User: The target is the putative pterin-4-alpha-carbinolamine dehydratase from Dechloromonas aromatica.

Target sequence: MATSCNLADRQCTPCEGGIAPLENSVAAVMLDTLPGWTLDGQRLDKTYVFRNHYEAMAFVNAIAWVSHRENHHPELIVGYKDVRVRYWTHAIGGLSENDFICAAKLEKLLEI

Starting binder: DGPLIVIRLSKEETRRGYEDLLRIAAGDEALFRALFPELSEEERRESMELHRRLVKKARELFQ

The two are predicted to dock like this:
Amino acid sequence: MATSCNLADRQCTPCEGGIAPLENSVAAVMLDTLPGWTLDGQRLDKTYVFRNHYEAMAFVNAIAWVSHRENHHPELIVGYKDVRVRYWTHAIGGLSENDFICAAKLEKLLEI
Amino acid sequence: DGPLIVIRLSKEETRRGYEDLLRIAAGDEALFRALFPELSEEERRESMELHRRLVKKARELFQ
């Protein structure tokens, strides 16, 4: 909580190759702040379920906005009422802080 | 720089979805009813509320 309580307020920074992915222990601490997110290999992963296709597409549109502004893009697998979101940092073949920052921003989109 | 991810949507949903979302967000309720006749009026109102909240939250993230 204290270490990453404001992940959504942080900005993604360029991540160049030659840097090791986050250590598993660091990734685990950040993951604990992200409800419903899991690690699937070296990928940060969550599936969002919506009441209808309109809502799923509205969420995809918001993700596209966040992705553009952060210049950091997830893999999206868009179903009729669900959206699976997967983050990783291609340049390092694993997880960076950017992955967790962007996941936290997606959580903010759905806060009441 | 992250990878641009391939999205798996039906061709019709991809082509129509973005244009229709913009019109519905602008208040085209007749279009919303036509595209989602299975939803009740209450469900449509709730879904539009979610859409508006998503737009508001996205703007707030980058102020």

All structures here are computed, so every effect on binding is a prediction rather than a measurement.

What does the binder mutation Phe36Tyr do?

Advisor: It is predicted to be tolerated, with no gain, so the parent sequence stays. Either ring in this binder loop rests against target Tyr54, though tyrosine loses the contact with target His53.

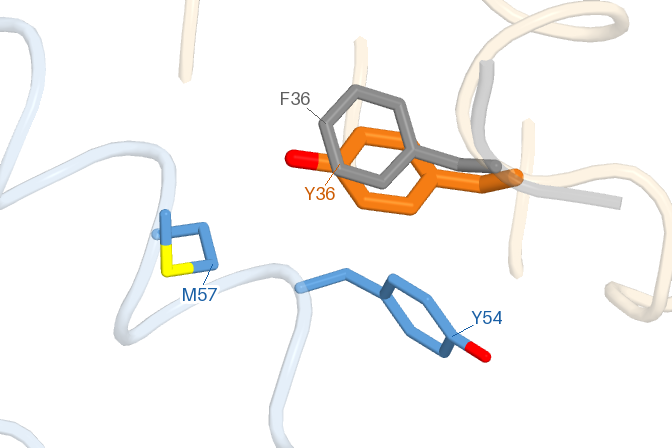
Phe36Tyr near target Tyr54 and Met57, with the old binder overlaid on the new pose, the old side chain gray, the new one orange and target residues blue. Only one of the repeated predictions is pictured each time, with dashes for its possible hydrogen bonds; the discussion ignores those that don't recur across predictions.

User: What about Pro3Asn + Phe62Asp?

Advisor: This mutant comes out level in the prediction and is not kept. In binder helix 3, Asp62 gives up contacts with target Val66, Glu70 and Lys105 but forms a salt bridge to target Arg69. That may compensate, as may a backbone hydrogen bond from binder Asn3 to target Tyr80.

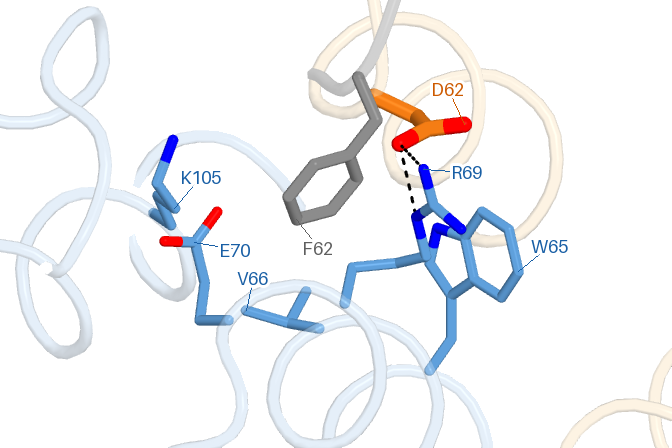
Phe62Asp with target Trp65, Val66, Arg69, Glu70 and Lys105.

User: And Ala58Trp + Phe62Glu?

Advisor: The pair is predicted to be severely damaging. Both original residues lie against target Trp65, where a bulky ring and a new charge may fit poorly. The mutant cannot be placed reliably, so its contacts are unknown.

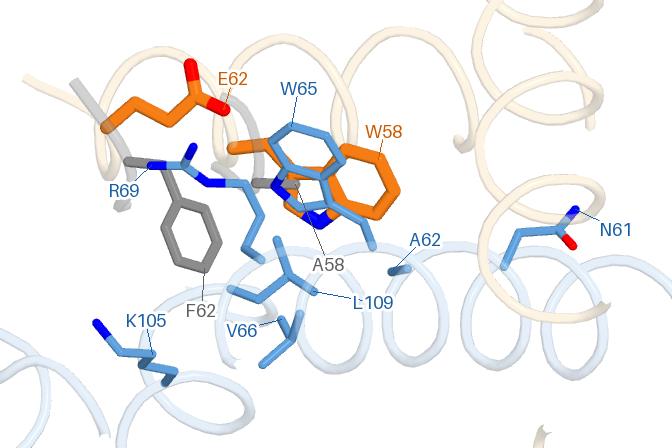
Ala58Trp + Phe62Glu near target Trp65, Arg69 and Leu109.

User: How does Glu13Ser + Leu50Ile fare?

Advisor: By the model, it is about as likely to bind, and the parent sequence stands. Binder position 13 has no lasting target contact either way. Binder Leu50 sits against target Phe50 and Glu55, whereas isoleucine only grazes that area.

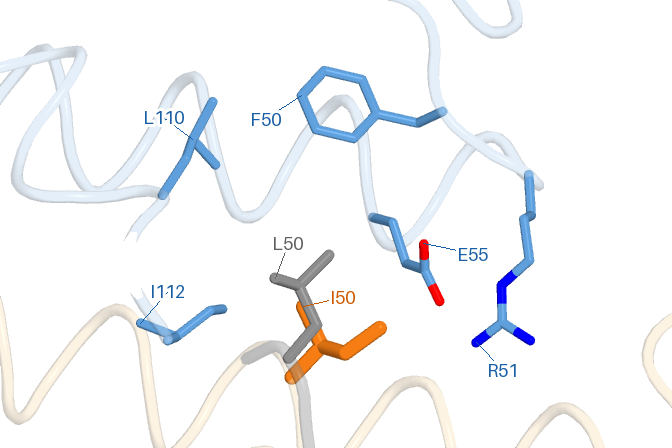
Leu50Ile beside target Phe50, Arg51, Glu55 and Ile112.

User: Ile5Tyr + Phe36Val + Leu50Lys?

Advisor: This comes out behind in the prediction, with no dependable bound structure. Removing the ring beside target Tyr54 or putting a charge beside target Phe50 could weaken packing, but no single mutation can be blamed.

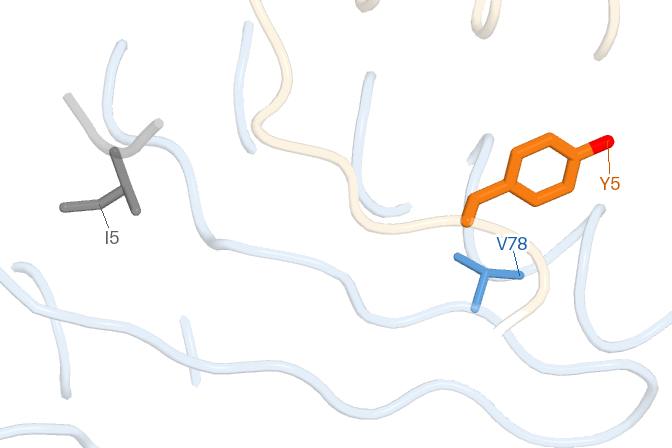
Ile5Tyr near target Val78, with the old binder overlaid on the new pose.

User: What about Tyr18Met + Phe36Tyr + His51Ser?

Advisor: It is predicted to be advantageous and becomes the parent sequence. In binder helix 1, Tyr18 only brushes target Asn61, while the flexible Met18 settles against target Trp65 and His68. Binder Leu22 and Val55 also reach that tryptophan. Binder Ser51 loses histidine's hydrogen bond to target Tyr54. Since Phe36Tyr alone is neutral, the gain probably involves one or both of the other mutations.

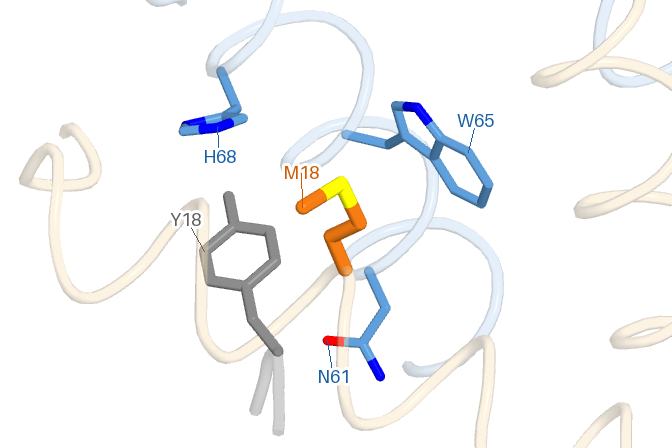
Tyr18Met near target Asn61, Trp65 and His68, with the old binder overlaid on the new pose.

User: And Tyr36Met + Ala58Leu?

Advisor: The prediction is a tie, so neither is kept. Binder Met36 still meets target Tyr54, and binder Leu58 adds target Ala62 and Leu109 to its Trp65 contact. Binder Val55 and Arg59 lose that tryptophan, perhaps cancelling any benefit.

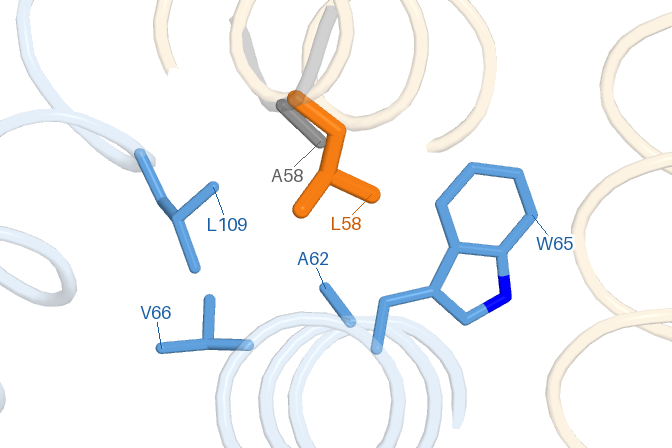
Ala58Leu among target Ala62, Trp65, Val66 and Leu109.

User: Ile5Trp + Glu38Leu?

Advisor: These are predicted to be tolerated, leaving the parent sequence unchanged. On the binder strand, Trp5 keeps the backbone hydrogen bond to target Val78 and adds packing there and on target Met57, to no evident benefit. Binder position 38 stays out of the interface.

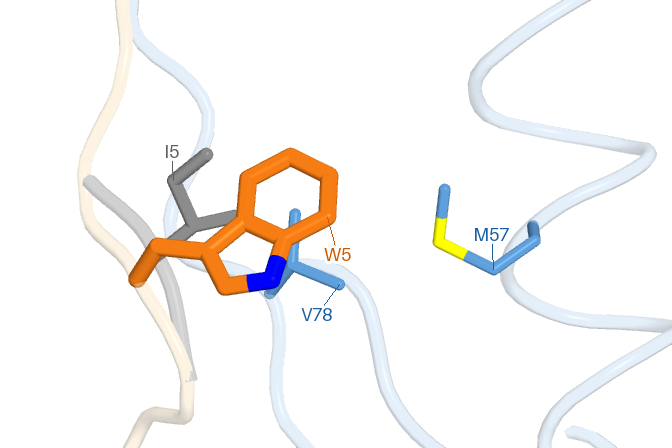
Ile5Trp beside target Met57 and Val78.

User: What does Ser47Ala do?

Advisor: It comes out slightly ahead in the prediction and is carried forward. Both side chains touch target Tyr54. Alanine's preference for helices may steady binder helix 3.

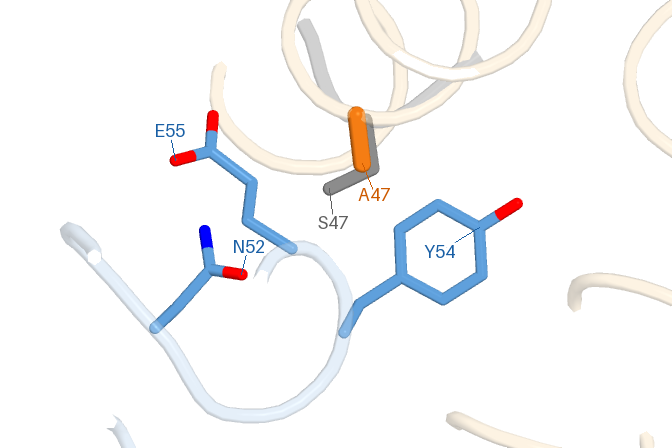
Ser47Ala near target Asn52, Tyr54 and Glu55.

User: And Thr14Phe + Gly17Asn?

Advisor: This mutant is far less likely to bind, by the model. In binder helix 1, position 14 trades target His68 for Ser67 and His73, while binder Asn17 meets target Asn61. Binder Leu4 loses its backbone hydrogen bond to target Val78. The new ring may be too large for where the helices meet, though its effect is not isolated.

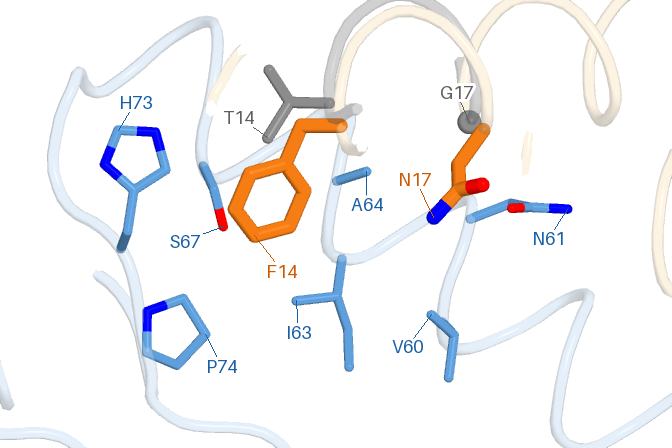
Thr14Phe + Gly17Asn with target Asn61, Ala64, Ser67 and His73.

User: Arg53Lys + Val55Trp?

Advisor: It falls far behind in the prediction. Binder Lys53 gains target Ile112, and binder Trp55 touches target Asn61 as well as Trp65, but the whole binder shifts. Crowding at target Trp65 is a plausible cause.

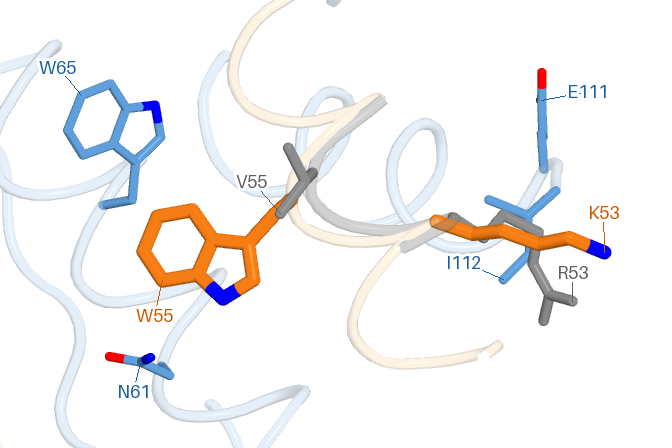
Arg53Lys + Val55Trp near target Asn61, Trp65, Glu111 and Ile112.

User: How about Thr14Ser + Gly17Arg?

Advisor: The pair is predicted to be advantageous and joins the parent sequence. Binder Ser14 keeps threonine's contacts with target Ala64 and His68. Where glycine hardly reaches, binder Arg17 lies along target Val60, Asn61 and Ala64 and hydrogen bonds to the asparagine. This may outweigh the backbone bond that binder Leu4 loses here too.

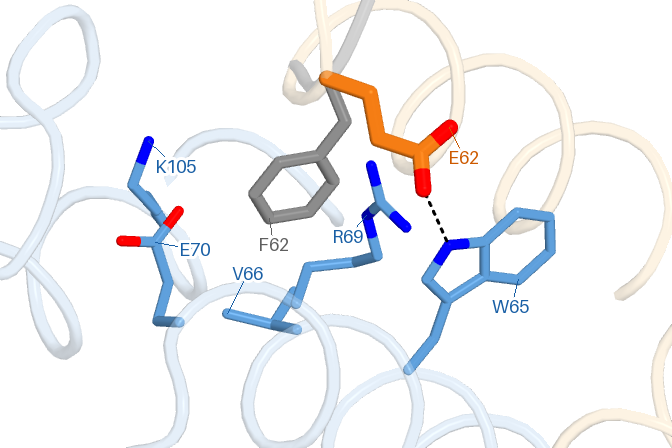
Thr14Ser + Gly17Arg is preceded in this series by Met18Ile + Tyr36Arg + Phe62Glu, whose Phe62Glu is shown near target Trp65 and Arg69.

User: On the preceding parent sequence, still carrying Thr14 and Gly17, what does Met18Ile + Tyr36Arg + Phe62Glu do?

Advisor: It is predicted to be damaging and is not kept. Binder Ile18 adds target Ala64, binder Arg36 hydrogen bonds to target His53, and binder Glu62 forms a salt bridge with target Arg69. These gains may not repay the packing lost on target Met57, Val66, Glu70 and Lys105. The parent sequence from here on carries Thr14Ser + Gly17Arg instead.

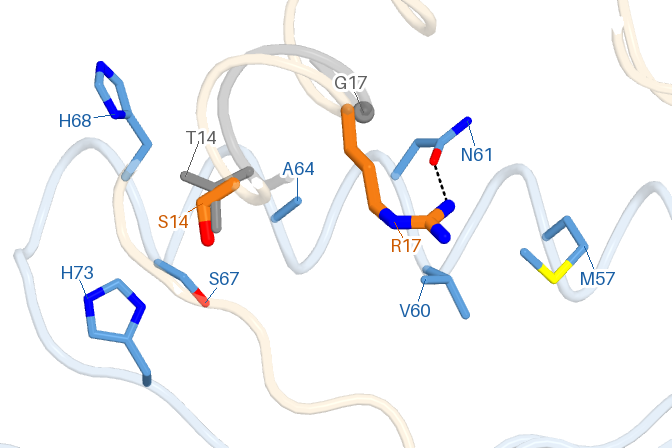
Thr14Ser + Gly17Arg with target Val60, Asn61, Ala64 and His68.

User: What about Leu39Ala + Leu61Met?

Advisor: It comes out far ahead in the prediction and becomes the parent sequence. Binder Ala39 still touches target Tyr54, and binder Met61 keeps target Lys105, Lys108 and Leu109. Binder Phe32 gains target Tyr54, while binder Arg53 and Lys57 gain target Ile112. The fit may be closer, but the contacts do not explain so large a gain.

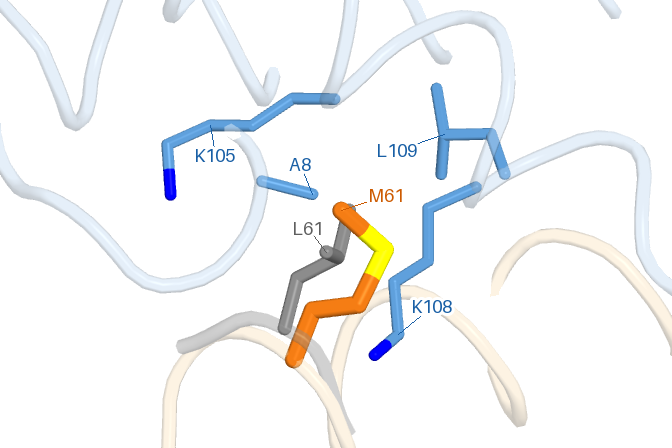
Leu61Met beside target Lys105, Lys108 and Leu109.

User: Ala39Ile + Leu50Phe?

Advisor: By the model, this mutant is less likely to bind. Both positions keep their partners, and binder Phe50 adds target Ile112. However, binder Phe32 leaves target Tyr54 and binder Glu46 loses its salt bridge to target Arg51, suggesting that the added bulk displaces neighbors.

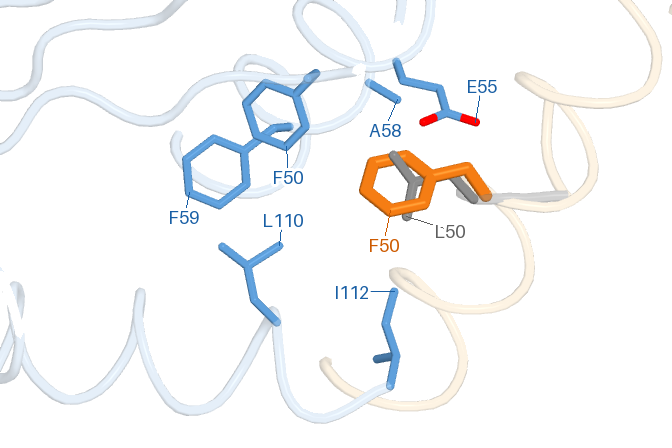
Leu50Phe near target Phe50, Glu55, Ala58 and Ile112.

User: And Val6Asn + Leu9Val + Phe62Lys?

Advisor: The combination is predicted to be damaging. Binder Asn6 adds a hydrogen bond to target Glu75, but the shorter Val9 in the binder loop loses target Ile63, Pro74 and Leu76. Binder Lys62 also gives up the ring's packing around target Trp65. Either loss could be responsible.

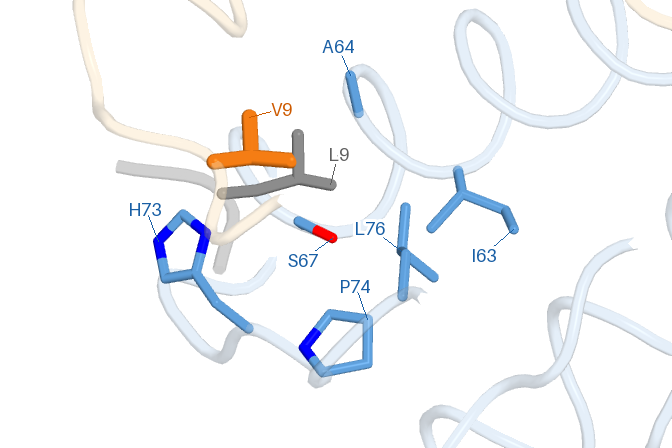
Leu9Val among target Ile63, Ala64, Pro74 and Leu76.

User: What does Lys11Tyr do?

Advisor: It is predicted to be tolerated but is not kept. In binder helix 1, lysine skims target His68, Asn71 and His73, while tyrosine rests on that first histidine without a clear advantage.

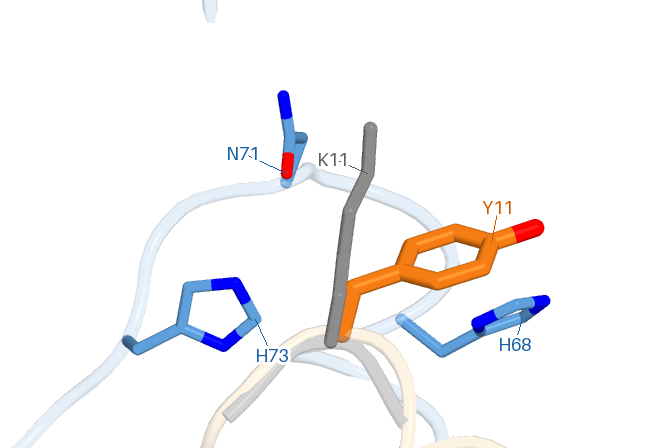
Lys11Tyr near target His68, Asn71 and His73.

User: Which sequence ranks best overall, and what does this target want?

Advisor: The best carries Thr14Ser + Gly17Arg + Tyr18Met + Phe36Tyr + Leu39Ala + Ser47Ala + His51Ser + Leu61Met. It is far ahead of the start in the prediction, with a confidently modeled interface.

Final binder: DGPLIVIRLSKEESRRRMEDLLRIAAGDEALFRALYPEASEEERREAMELSRRLVKKAREMFQ

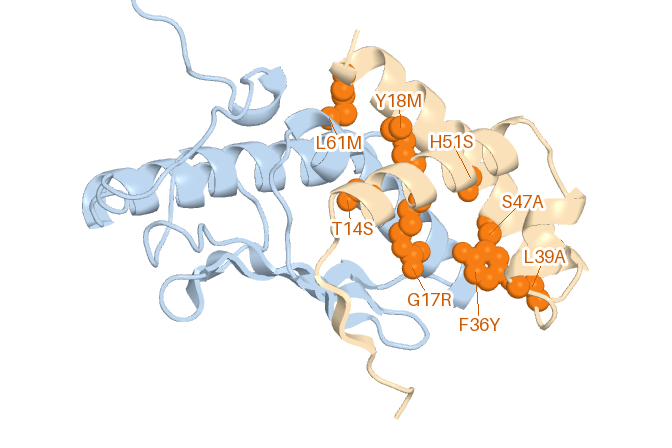
The final complex, with the target pale blue, the binder pale orange and side chains that differ from the start as orange spheres.

The predictions favor broad, mostly nonpolar coverage of the target helix bearing Tyr54 and Trp65. Binder Phe32, Tyr36, Ala39 and Ala47 surround the tyrosine, while binder Met18, Leu21, Leu22, Val55, Ala58 and Phe62 cover the tryptophan. Binder Leu54 and Met61 extend this surface to target Leu109. Binder Ile5 and Ile7 pair through their backbones with target Val78 and Leu76, with binder Leu9 packed alongside.

On the binder, the predictions also favor a small residue at 14 together with arginine at 17, alanine at 39 and 47, an aromatic residue or methionine at 36, and leucine or isoleucine at 50. They argue against large rings at 14, 50, 55 and 58, a shorter side chain at 9, and positive charge at 36 or 50. At 62, aspartate is tolerated, while glutamate and lysine appear only in mutants that fall behind. Most of these preferences come from combined mutations, so they are less certain for any one position.